Scientist: Which surface of the target, a DUF3227 domain-containing protein, does this nanobody cover?

The target sequence is: MRDEPTGVFDQALVDSVSAALDALGPTVKESIFLLLQRRNSISPDQIPKLVGEFVKALQDVLGPTARVVEKLIIAGLIARKQVPANIAQGRSLLEVVGAVRMSQISQS

The starting binder is: AVQLQASGGGFVQPGGSLRLSCAASGFTLGDYEVGWFRQAPGKEREFVSYIGLSGSSIYYEDSVKGRFTISRDNSKNTVYLQMNSLRAEDTATYYCAALRFRRVGGRVEREAYWGQGTQVTVSS

Predicted structure:
Amino acid sequence: MRDEPTGVFDQALVDSVSAALDALGPTVKESIFLLLQRRNSISPDQIPKLVGEFVKALQDVLGPTARVVEKLIIAGLIARKQVPANIAQGRSLLEVVGAVRMSQISQS
Amino acid sequence: AVQLQASGGGFVQPGGSLRLSCAASGFTLGDYEVGWFRQAPGKEREFVSYIGLSGSSIYYEDSVKGRFTISRDNSKNTVYLQMNSLRAEDTATYYCAALRFRRVGGRVEREAYWGQGTQVTVSS
Repeated sequence: MRDEPTGVFDQALVDSVSAALDALGPTVKESIFLLLQRRNSISPDQIPKLVGEFVKALQDVLGPTARVVEKLIIAGLIARKQVPANIAQGRSLLEVVGAVRMSQISQS
Repeated sequence: AVQLQASGGGFVQPGGSLRLSCAASGFTLGDYEVGWFRQAPGKEREFVSYIGLSGSSIYYEDSVKGRFTISRDNSKNTVYLQMNSLRAEDTATYYCAALRFRRVGGRVEREAYWGQGTQVTVSS
């Protein structure tokens, strides 16, 4: 079975990651994506399915700054209308994505 | 055979409680995230609650928050939904589902199992 097609949420998550990393600088974003690919075998389009690995890798590279990036990603998802603010309240990126991903399996 | 079975439903008066069980056979439920869903007659199936692998990632829909509690016991290969302060609008068939993502070669594969439902009826 091939990978599932990228859905609206998955694309919004990738776009939100890109925008959050751009806030650190375009050179930083490119460096982070290169490191994810080389060290973790994560391409940007795989991030929605490998969020745990992505978050861990981000923390390893950025240390405390990773929390800021995670919050920016969540804010980006809210701004793109992909996550209700109540789902996001008080939750980590991993928790937000997990709940949204689970809610979507009923829609096949 | 791989099977996921929701059980523990029944008839209860408003304000009552039930505990649903989502039990897996033929696979290790502890490797999966688990969600509860419900579907009332004539309505779309709706997401109710979620529990992650470690049990620390938990989510509830607003309509059940404070009344329902999800938990998991990996030693029994089971996830539970404790439903308190039940209301007529909680009447539905309840389903559980298990989901994981797994690397297969250069791809990431989605694995999902749905359980058979269990009926919950809340009526005076």

Colleague: Its framework and CDR2 lie along the target helix running from about Leu94 to Ser106, while CDR3 reaches across to the patch around target Gln46, Lys49 and Leu50. Numbering is sequential along each chain, with no antibody scheme. All structures and outcomes here are computed, and none has been measured.

Scientist: Take the starting binder as the parent sequence, to be replaced whenever a design beats it. Does V108I with E109Y raise, lower or preserve binding?

Colleague: It roughly preserves predicted binding, so the parent sequence stays. In CDR3, Val108 rests against target Lys49 and Leu50 and makes a backbone hydrogen bond to Asp3. Isoleucine keeps that packing and adds target Gln46, but loses the bond. Binder Glu109 has no steady partner, whereas tyrosine lies against target Met1, Arg2 and Asp3. The added contact brings no net benefit.

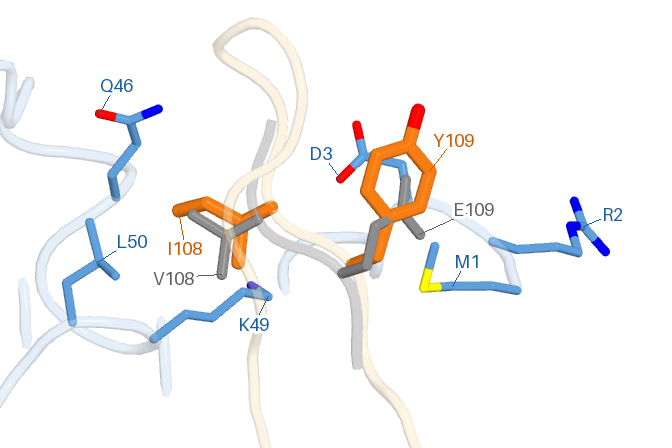
V108I and E109Y near target Met1 to Asp3, Gln46, Lys49 and Leu50, with old side chains gray, new ones orange and target residues blue. The close-ups each come from a single predicted structure, whose polar contacts are dashed; a bond that most other predictions lack is treated as absent in the text.

Scientist: Does G35F with V108Y help or hurt?

Colleague: It hurts badly in the prediction. Gly35 in CDR1 grazes target Met102, and binder Val108 sits against target Lys49 and Leu50. Aromatic rings may be too bulky at either site, but no reliable pose emerges to confirm that.

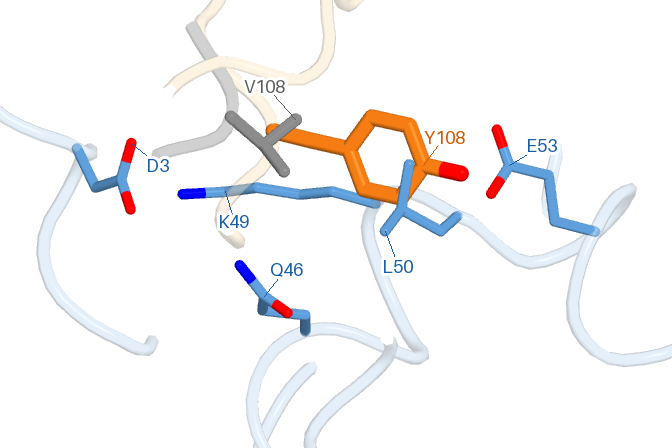
V108Y overlaid on the earlier pose, near target Gln46, Lys49 and Leu50.

Scientist: Say we put S57D and R107P into the binder. Gain, loss or no real change?

Colleague: A large predicted loss. Ser57 in CDR2 lightly contacts target Glu95, and Arg107 in CDR3 brushes target Arg2 and Asp3. The new design cannot be placed with confidence. Aspartate might repel the target glutamate, or proline might distort the loop.

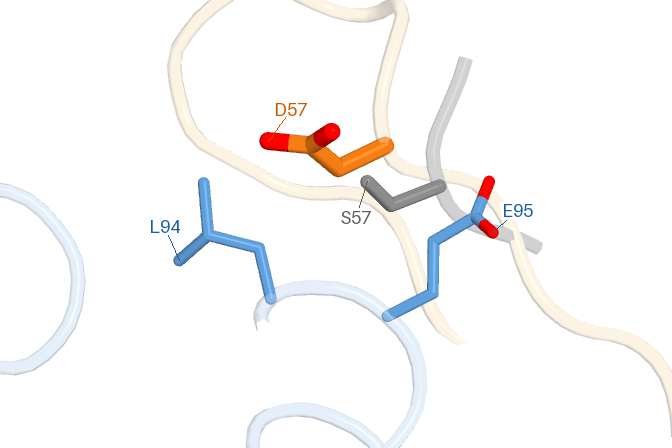
S57D beside target Leu94 and Glu95.

Scientist: Does G35S with F101L reduce the binder's hold?

Colleague: Yes, the predicted hold is greatly reduced. The ring of Phe101 in CDR3 lies against target Lys49 and Arg101, whose long side chains can suit an aromatic face. Leucine lacks that face, and serine might crowd binder position 35 near target Met102. With two replacements and no dependable pose, the cause stays open.

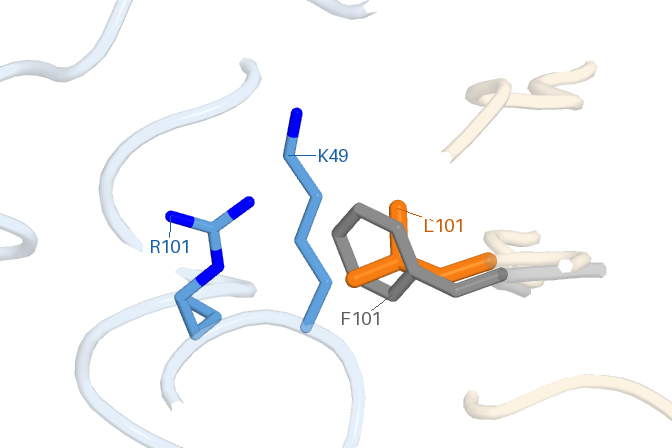
F101L overlaid on the earlier pose, with target Lys49 and Arg101.

Scientist: Is binding raised, lowered or preserved by E33K with R107N?

Colleague: Lowered, by prediction. Glu33 in CDR1 skims target Gly98 and Met102, and lysine keeps only the latter contact. Binder Asn107 loses arginine's faint contact with the target's N-terminus. Elsewhere, binder Tyr59 leaves target Ile87, while binder Phe47 gains target Ala99. These small shifts offer no clear explanation.

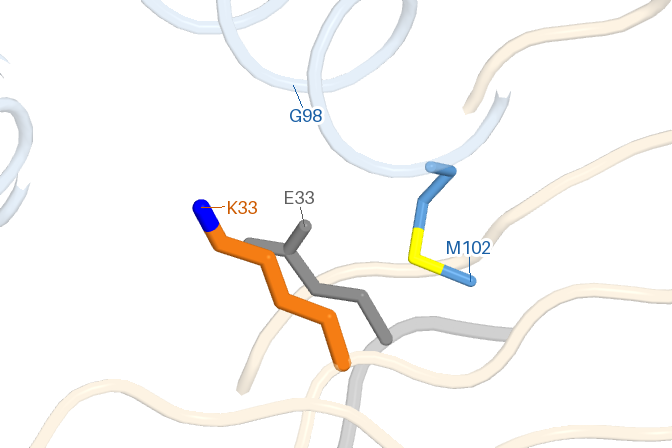
E33K near target Gly98 and Met102.

Scientist: Does A112V help or hurt?

Colleague: It helps predicted binding, and this design becomes the parent sequence. Ala112 in CDR3 has no steady target contact, while valine just reaches target Ile105. Binder Phe37, Leu99 and Trp114 already gather around that isoleucine, so a slightly larger nonpolar side chain may fill out the edge of the cluster.

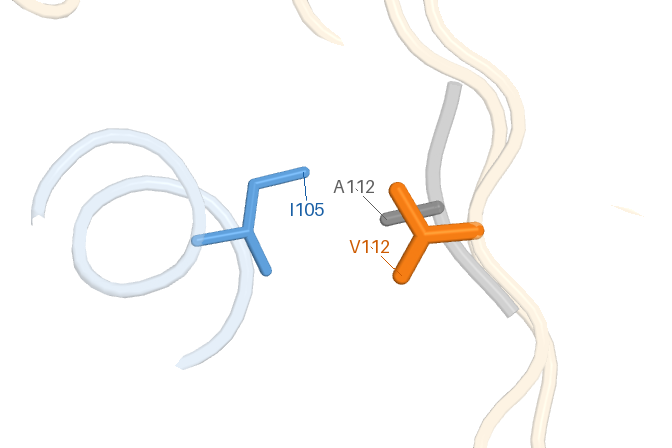
A112V beside target Ile105.

Scientist: Suppose we introduce Y50Q. Gain, loss or no real change?

Colleague: A predicted loss. Tyr50 in CDR2 covers target Gly98, Ala99 and Met102. Glutamine keeps the methionine contact and hydrogen-bonds to the glycine backbone, but gives up the alanine. Framework Arg45 and Phe47 also lose target Ser106 and Ser103, respectively, though binder Val108 gains target Gln46. Glycine and alanine leave a shallow spot on the helix, which a broad ring probably fills better than a flexible amide.

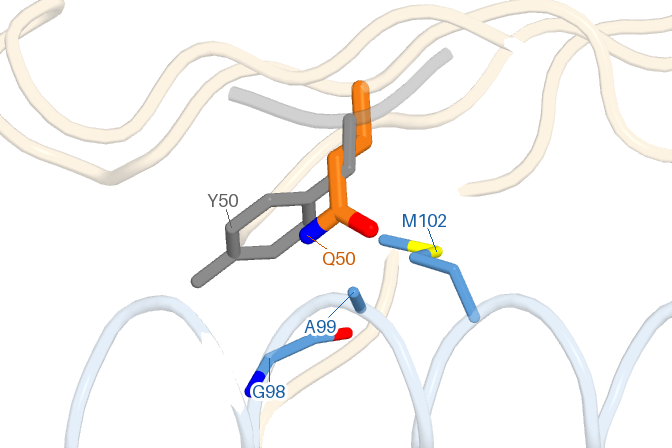
Y50Q against target Gly98, Ala99 and Met102.

Scientist: Does S57N with A97D weaken the hold?

Colleague: Yes, the expected hold is far weaker. Binder Ser57 lies at the fringe of target Leu94 and Glu95, and Ala97, at the base of CDR3, just reaches target Met102 and Ile105. Burying a charge beside those nonpolar residues could be costly, but there is no trustworthy pose, and the asparagine may contribute too.

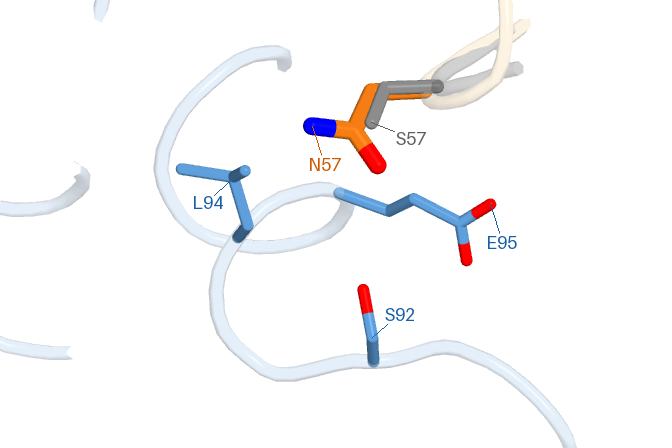
S57N overlaid on the earlier pose, near target Ser92, Leu94 and Glu95.

Scientist: Tell me whether I58T with E111D raises, lowers or preserves binding.

Colleague: It raises predicted binding, and both replacements join A112V in the parent sequence. Position 58 in CDR2 only grazes target Arg91 and Glu95 with either side chain, and position 111 in CDR3 has no steady partner before or after. The contacts do not explain this gain.

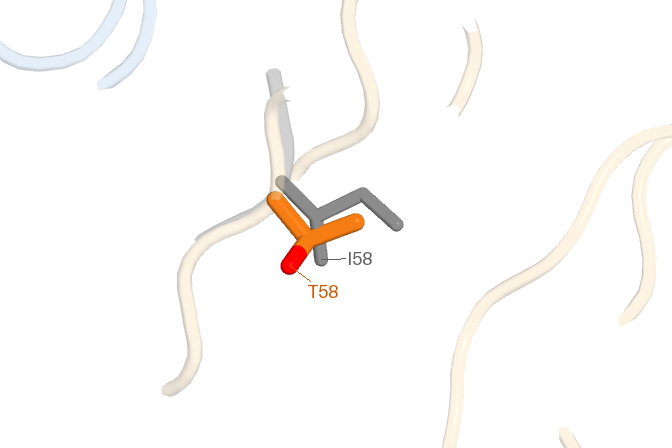
I58T, with no target residue close enough to be drawn.

Scientist: Does G35A with Y59L help or hurt?

Colleague: It is predicted to hurt severely. Tyr59 in CDR2 spans target Ile87, Arg91 and Ala99, a reach leucine may lack, although no convincing pose is available. Phenylalanine, serine and now alanine at binder position 35 all accompany large losses. That suggests little room beside target Met102, but each comes with another replacement.

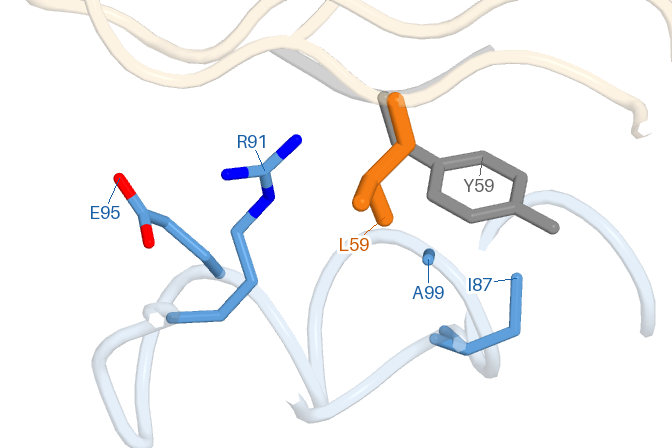
Y59L near target Ile87, Arg91 and Ala99.

Scientist: Say the binder carries Y59N and R110K. Gain, loss or no real change?

Colleague: A computed loss. Binder Asn59 keeps target Ala99 but loses the tyrosine's contacts with Ile87 and Arg91. In CDR3, Arg110 only brushes target Ile105, whereas lysine forms a salt bridge with target Glu4. The new charge pair apparently cannot make up for the missing ring.

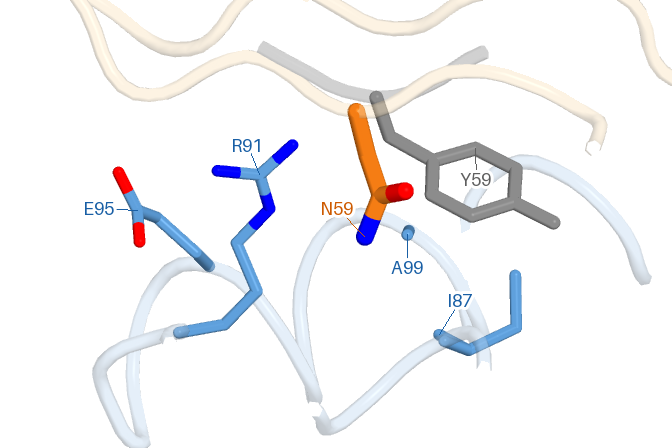
Y59N near target Ile87, Arg91 and Ala99.

Scientist: Does S57R with Y59L loosen the binder's grip?

Colleague: Yes, the modelled grip is much looser. Binder Ser57 now rests on target Glu95, and arginine extends that contact to Leu94. But binder Leu59 misses target Ile87, while binder Phe47 and Tyr50 lose target Ser103 and Ala99, respectively. Shortening Tyr59 again seems to thin the packing, though the arginine could share responsibility.

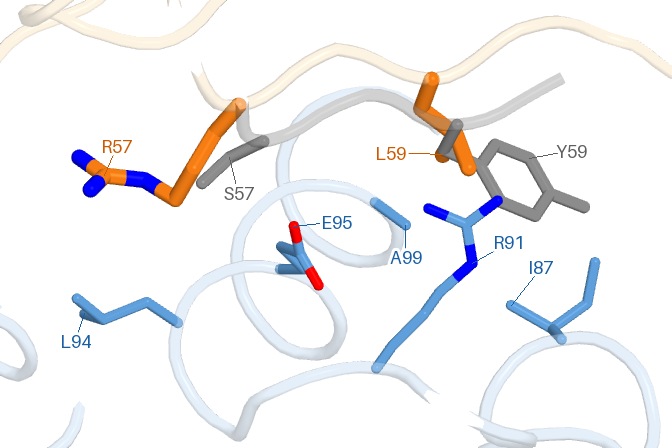
Y59L and S57R with target Ile87, Arg91, Leu94, Glu95 and Ala99.

Scientist: Does T58I with V108Y raise, lower or preserve binding?

Colleague: It lowers predicted binding sharply. The restored binder Ile58 has no steady contact. Binder Tyr108 leaves valine's site on target Gln46, Lys49 and Leu50 for Asp10, Gln11 and Pro48, and hydrogen-bonds to the target Asp45 backbone. The pose shifts, and although framework Asp62 gains a salt bridge to target Arg91, CDR2 loses packing and binder Arg110 approaches the like-charged target Arg101. Tyrosine is plausibly too large for the original site.

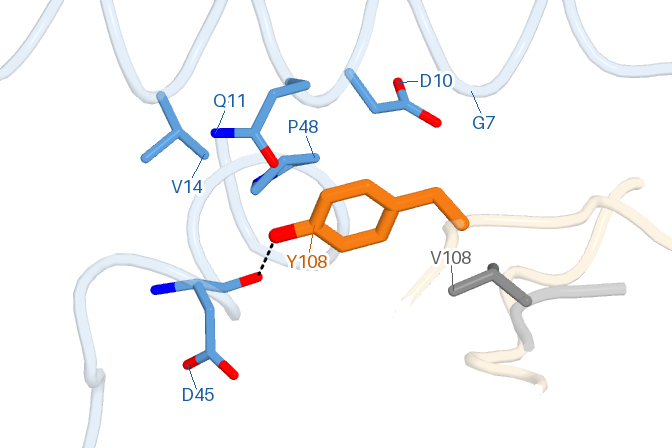
V108Y with the old binder overlaid on the new pose, near target Asp10, Gln11, Asp45 and Pro48.

Scientist: Does S56H with V108R help or hurt?

Colleague: It hurts greatly, as modelled. Ser56 in CDR2 has only a glancing contact with target Glu95. Arginine at binder position 108 would put a long, positive side chain where valine meets target Lys49 and Leu50. Crowding or repulsion is possible, but the pose is too uncertain to tell.

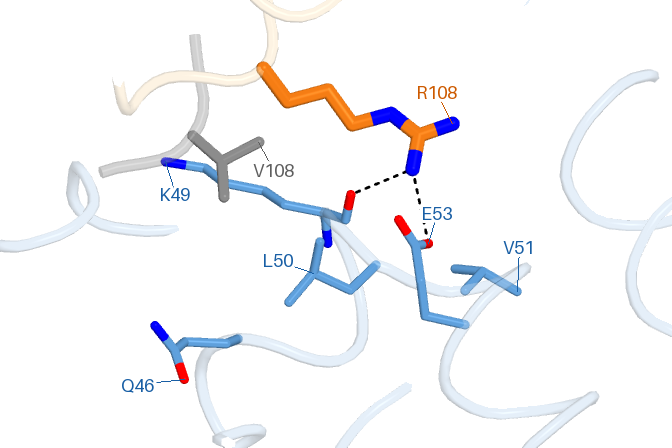
V108R near target Gln46, Lys49, Leu50 and Glu53.

Scientist: Suppose we make E33R and Y50F. Gain, loss or no real change?

Colleague: A large computed loss. Binder Phe50 retains tyrosine's contacts with target Gly98, Ala99 and Met102, while binder Arg33 trades glutamate's faint contacts for one with target Leu94. Despite some added packing elsewhere, binder Ser57 leaves target Glu95. Arg103 in CDR3 gains a hydrogen bond to target Gln46 but loses its bond to the Asn40 backbone and its salt bridge to Glu53. That rearrangement may matter, though it cannot be assigned to either replacement.

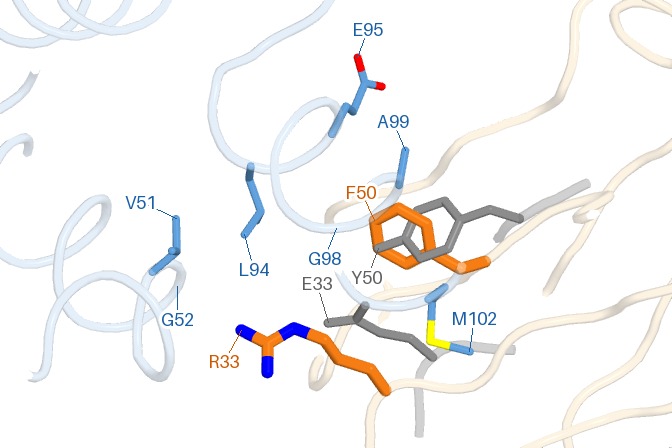
Y50F and E33R with target Leu94, Gly98, Ala99 and Met102.

Scientist: Does S57V with G106R reduce the hold?

Colleague: No, the predicted hold becomes firmer, and both enter the parent sequence. Binder Val57 keeps serine's contact with target Glu95 and adds Leu94, while binder Phe47 gains target Ala99. In CDR3, Arg106 preserves glycine's backbone hydrogen bond to target Gln46. Arginine at binder position 57 also reaches that leucine, so reach alone guarantees nothing. Valine's compact, nonpolar shape may suit the site, but neither replacement is isolated.

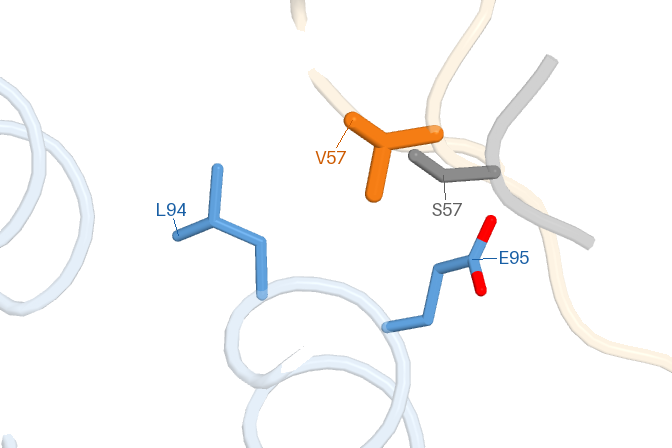
S57V beside target Leu94 and Glu95.

Scientist: Is binding raised, lowered or preserved by F101K?

Colleague: Greatly lowered, by prediction. Binder Phe101 lies against target Lys49 and Arg101, so lysine brings positive charge to an already positive site. The binder adopts a different pose, in which the lysine pairs with target Asp10 and hydrogen-bonds to Gln104 yet remains near target Arg101. Both ring loss and repulsion probably contribute.

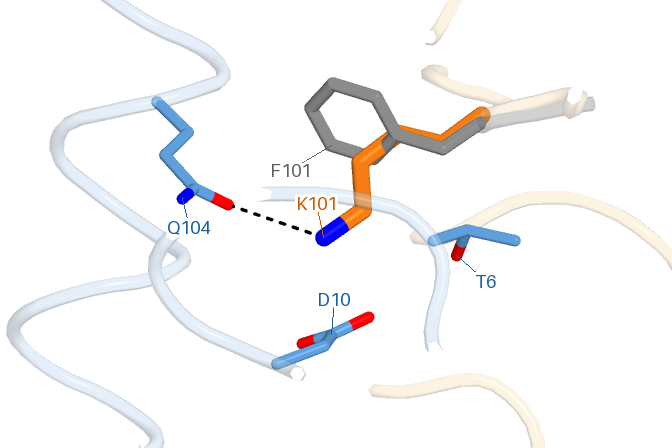
F101K with the old binder overlaid on the new pose, near target Thr6, Asp10 and Gln104.

Scientist: Does V57H with F101Q help or hurt?

Colleague: It hurts predicted binding substantially. Binder His57 keeps target Glu95 but loses Leu94. Binder Gln101 contacts target Lys49 and hydrogen-bonds to its backbone, but no longer meets target Arg101. The pose shifts, and binder Arg106 loses its bond to target Gln46. Even a neutral side chain seems a poor substitute for the ring, though the histidine may add to the loss.

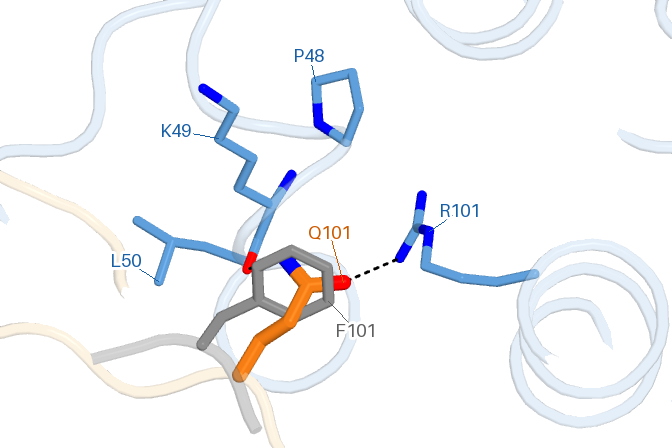
F101Q near target Pro48, Lys49, Leu50 and Arg101.

Scientist: Which design comes out best overall?

Colleague: The one carrying S57V, I58T, G106R, E111D and A112V. It is predicted to bind far better than the start, with a confidently modelled interface.

Its sequence is: AVQLQASGGGFVQPGGSLRLSCAASGFTLGDYEVGWFRQAPGKEREFVSYIGLSGSVTYYEDSVKGRFTISRDNSKNTVYLQMNSLRAEDTATYYCAALRFRRVGRRVERDVYWGQGTQVTVSS

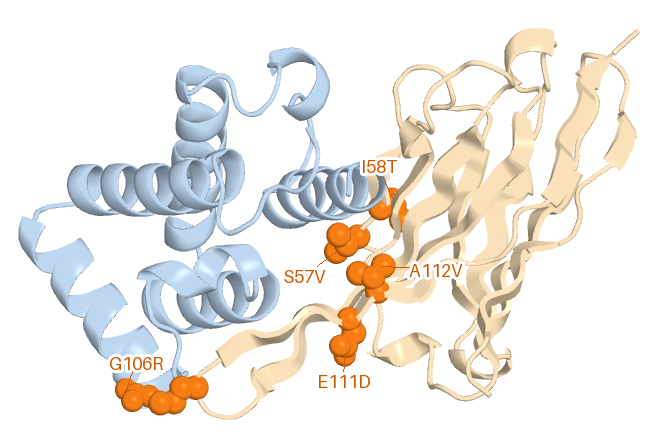
The whole final complex, with the target pale blue, the binder pale orange and side chains that differ from the start as orange spheres.

Scientist: What does this target want from a binder?

Colleague: The predictions favor aromatic and nonpolar cover along its helix. Binder Phe37, Phe47, Leu99 and Trp114 cover the stretch from target Ala99 to Ser106, though none is varied here. Binder Tyr50 lies over target Gly98, Ala99 and Met102, and binder Tyr59 reaches target Ile87 and Arg91. In CDR3, they favor the Phe101 ring against target Lys49 and Arg101, and valine or isoleucine at position 108 against target Leu50. Binder Arg103, also unvaried, supplies the salt bridge to target Glu53.

The predicted gains come at the edges: binder Val112 alone, Val57 with Arg106, and Thr58 with Asp111. The predictions disfavor trading the rings at binder positions 50, 59 and 101 for polar or smaller side chains, even when new hydrogen bonds appear. Less certainly, since the evidence comes from paired replacements, they favor keeping binder Gly35 and avoiding positive charge at position 33, an acid at 97, and tyrosine or arginine at 108.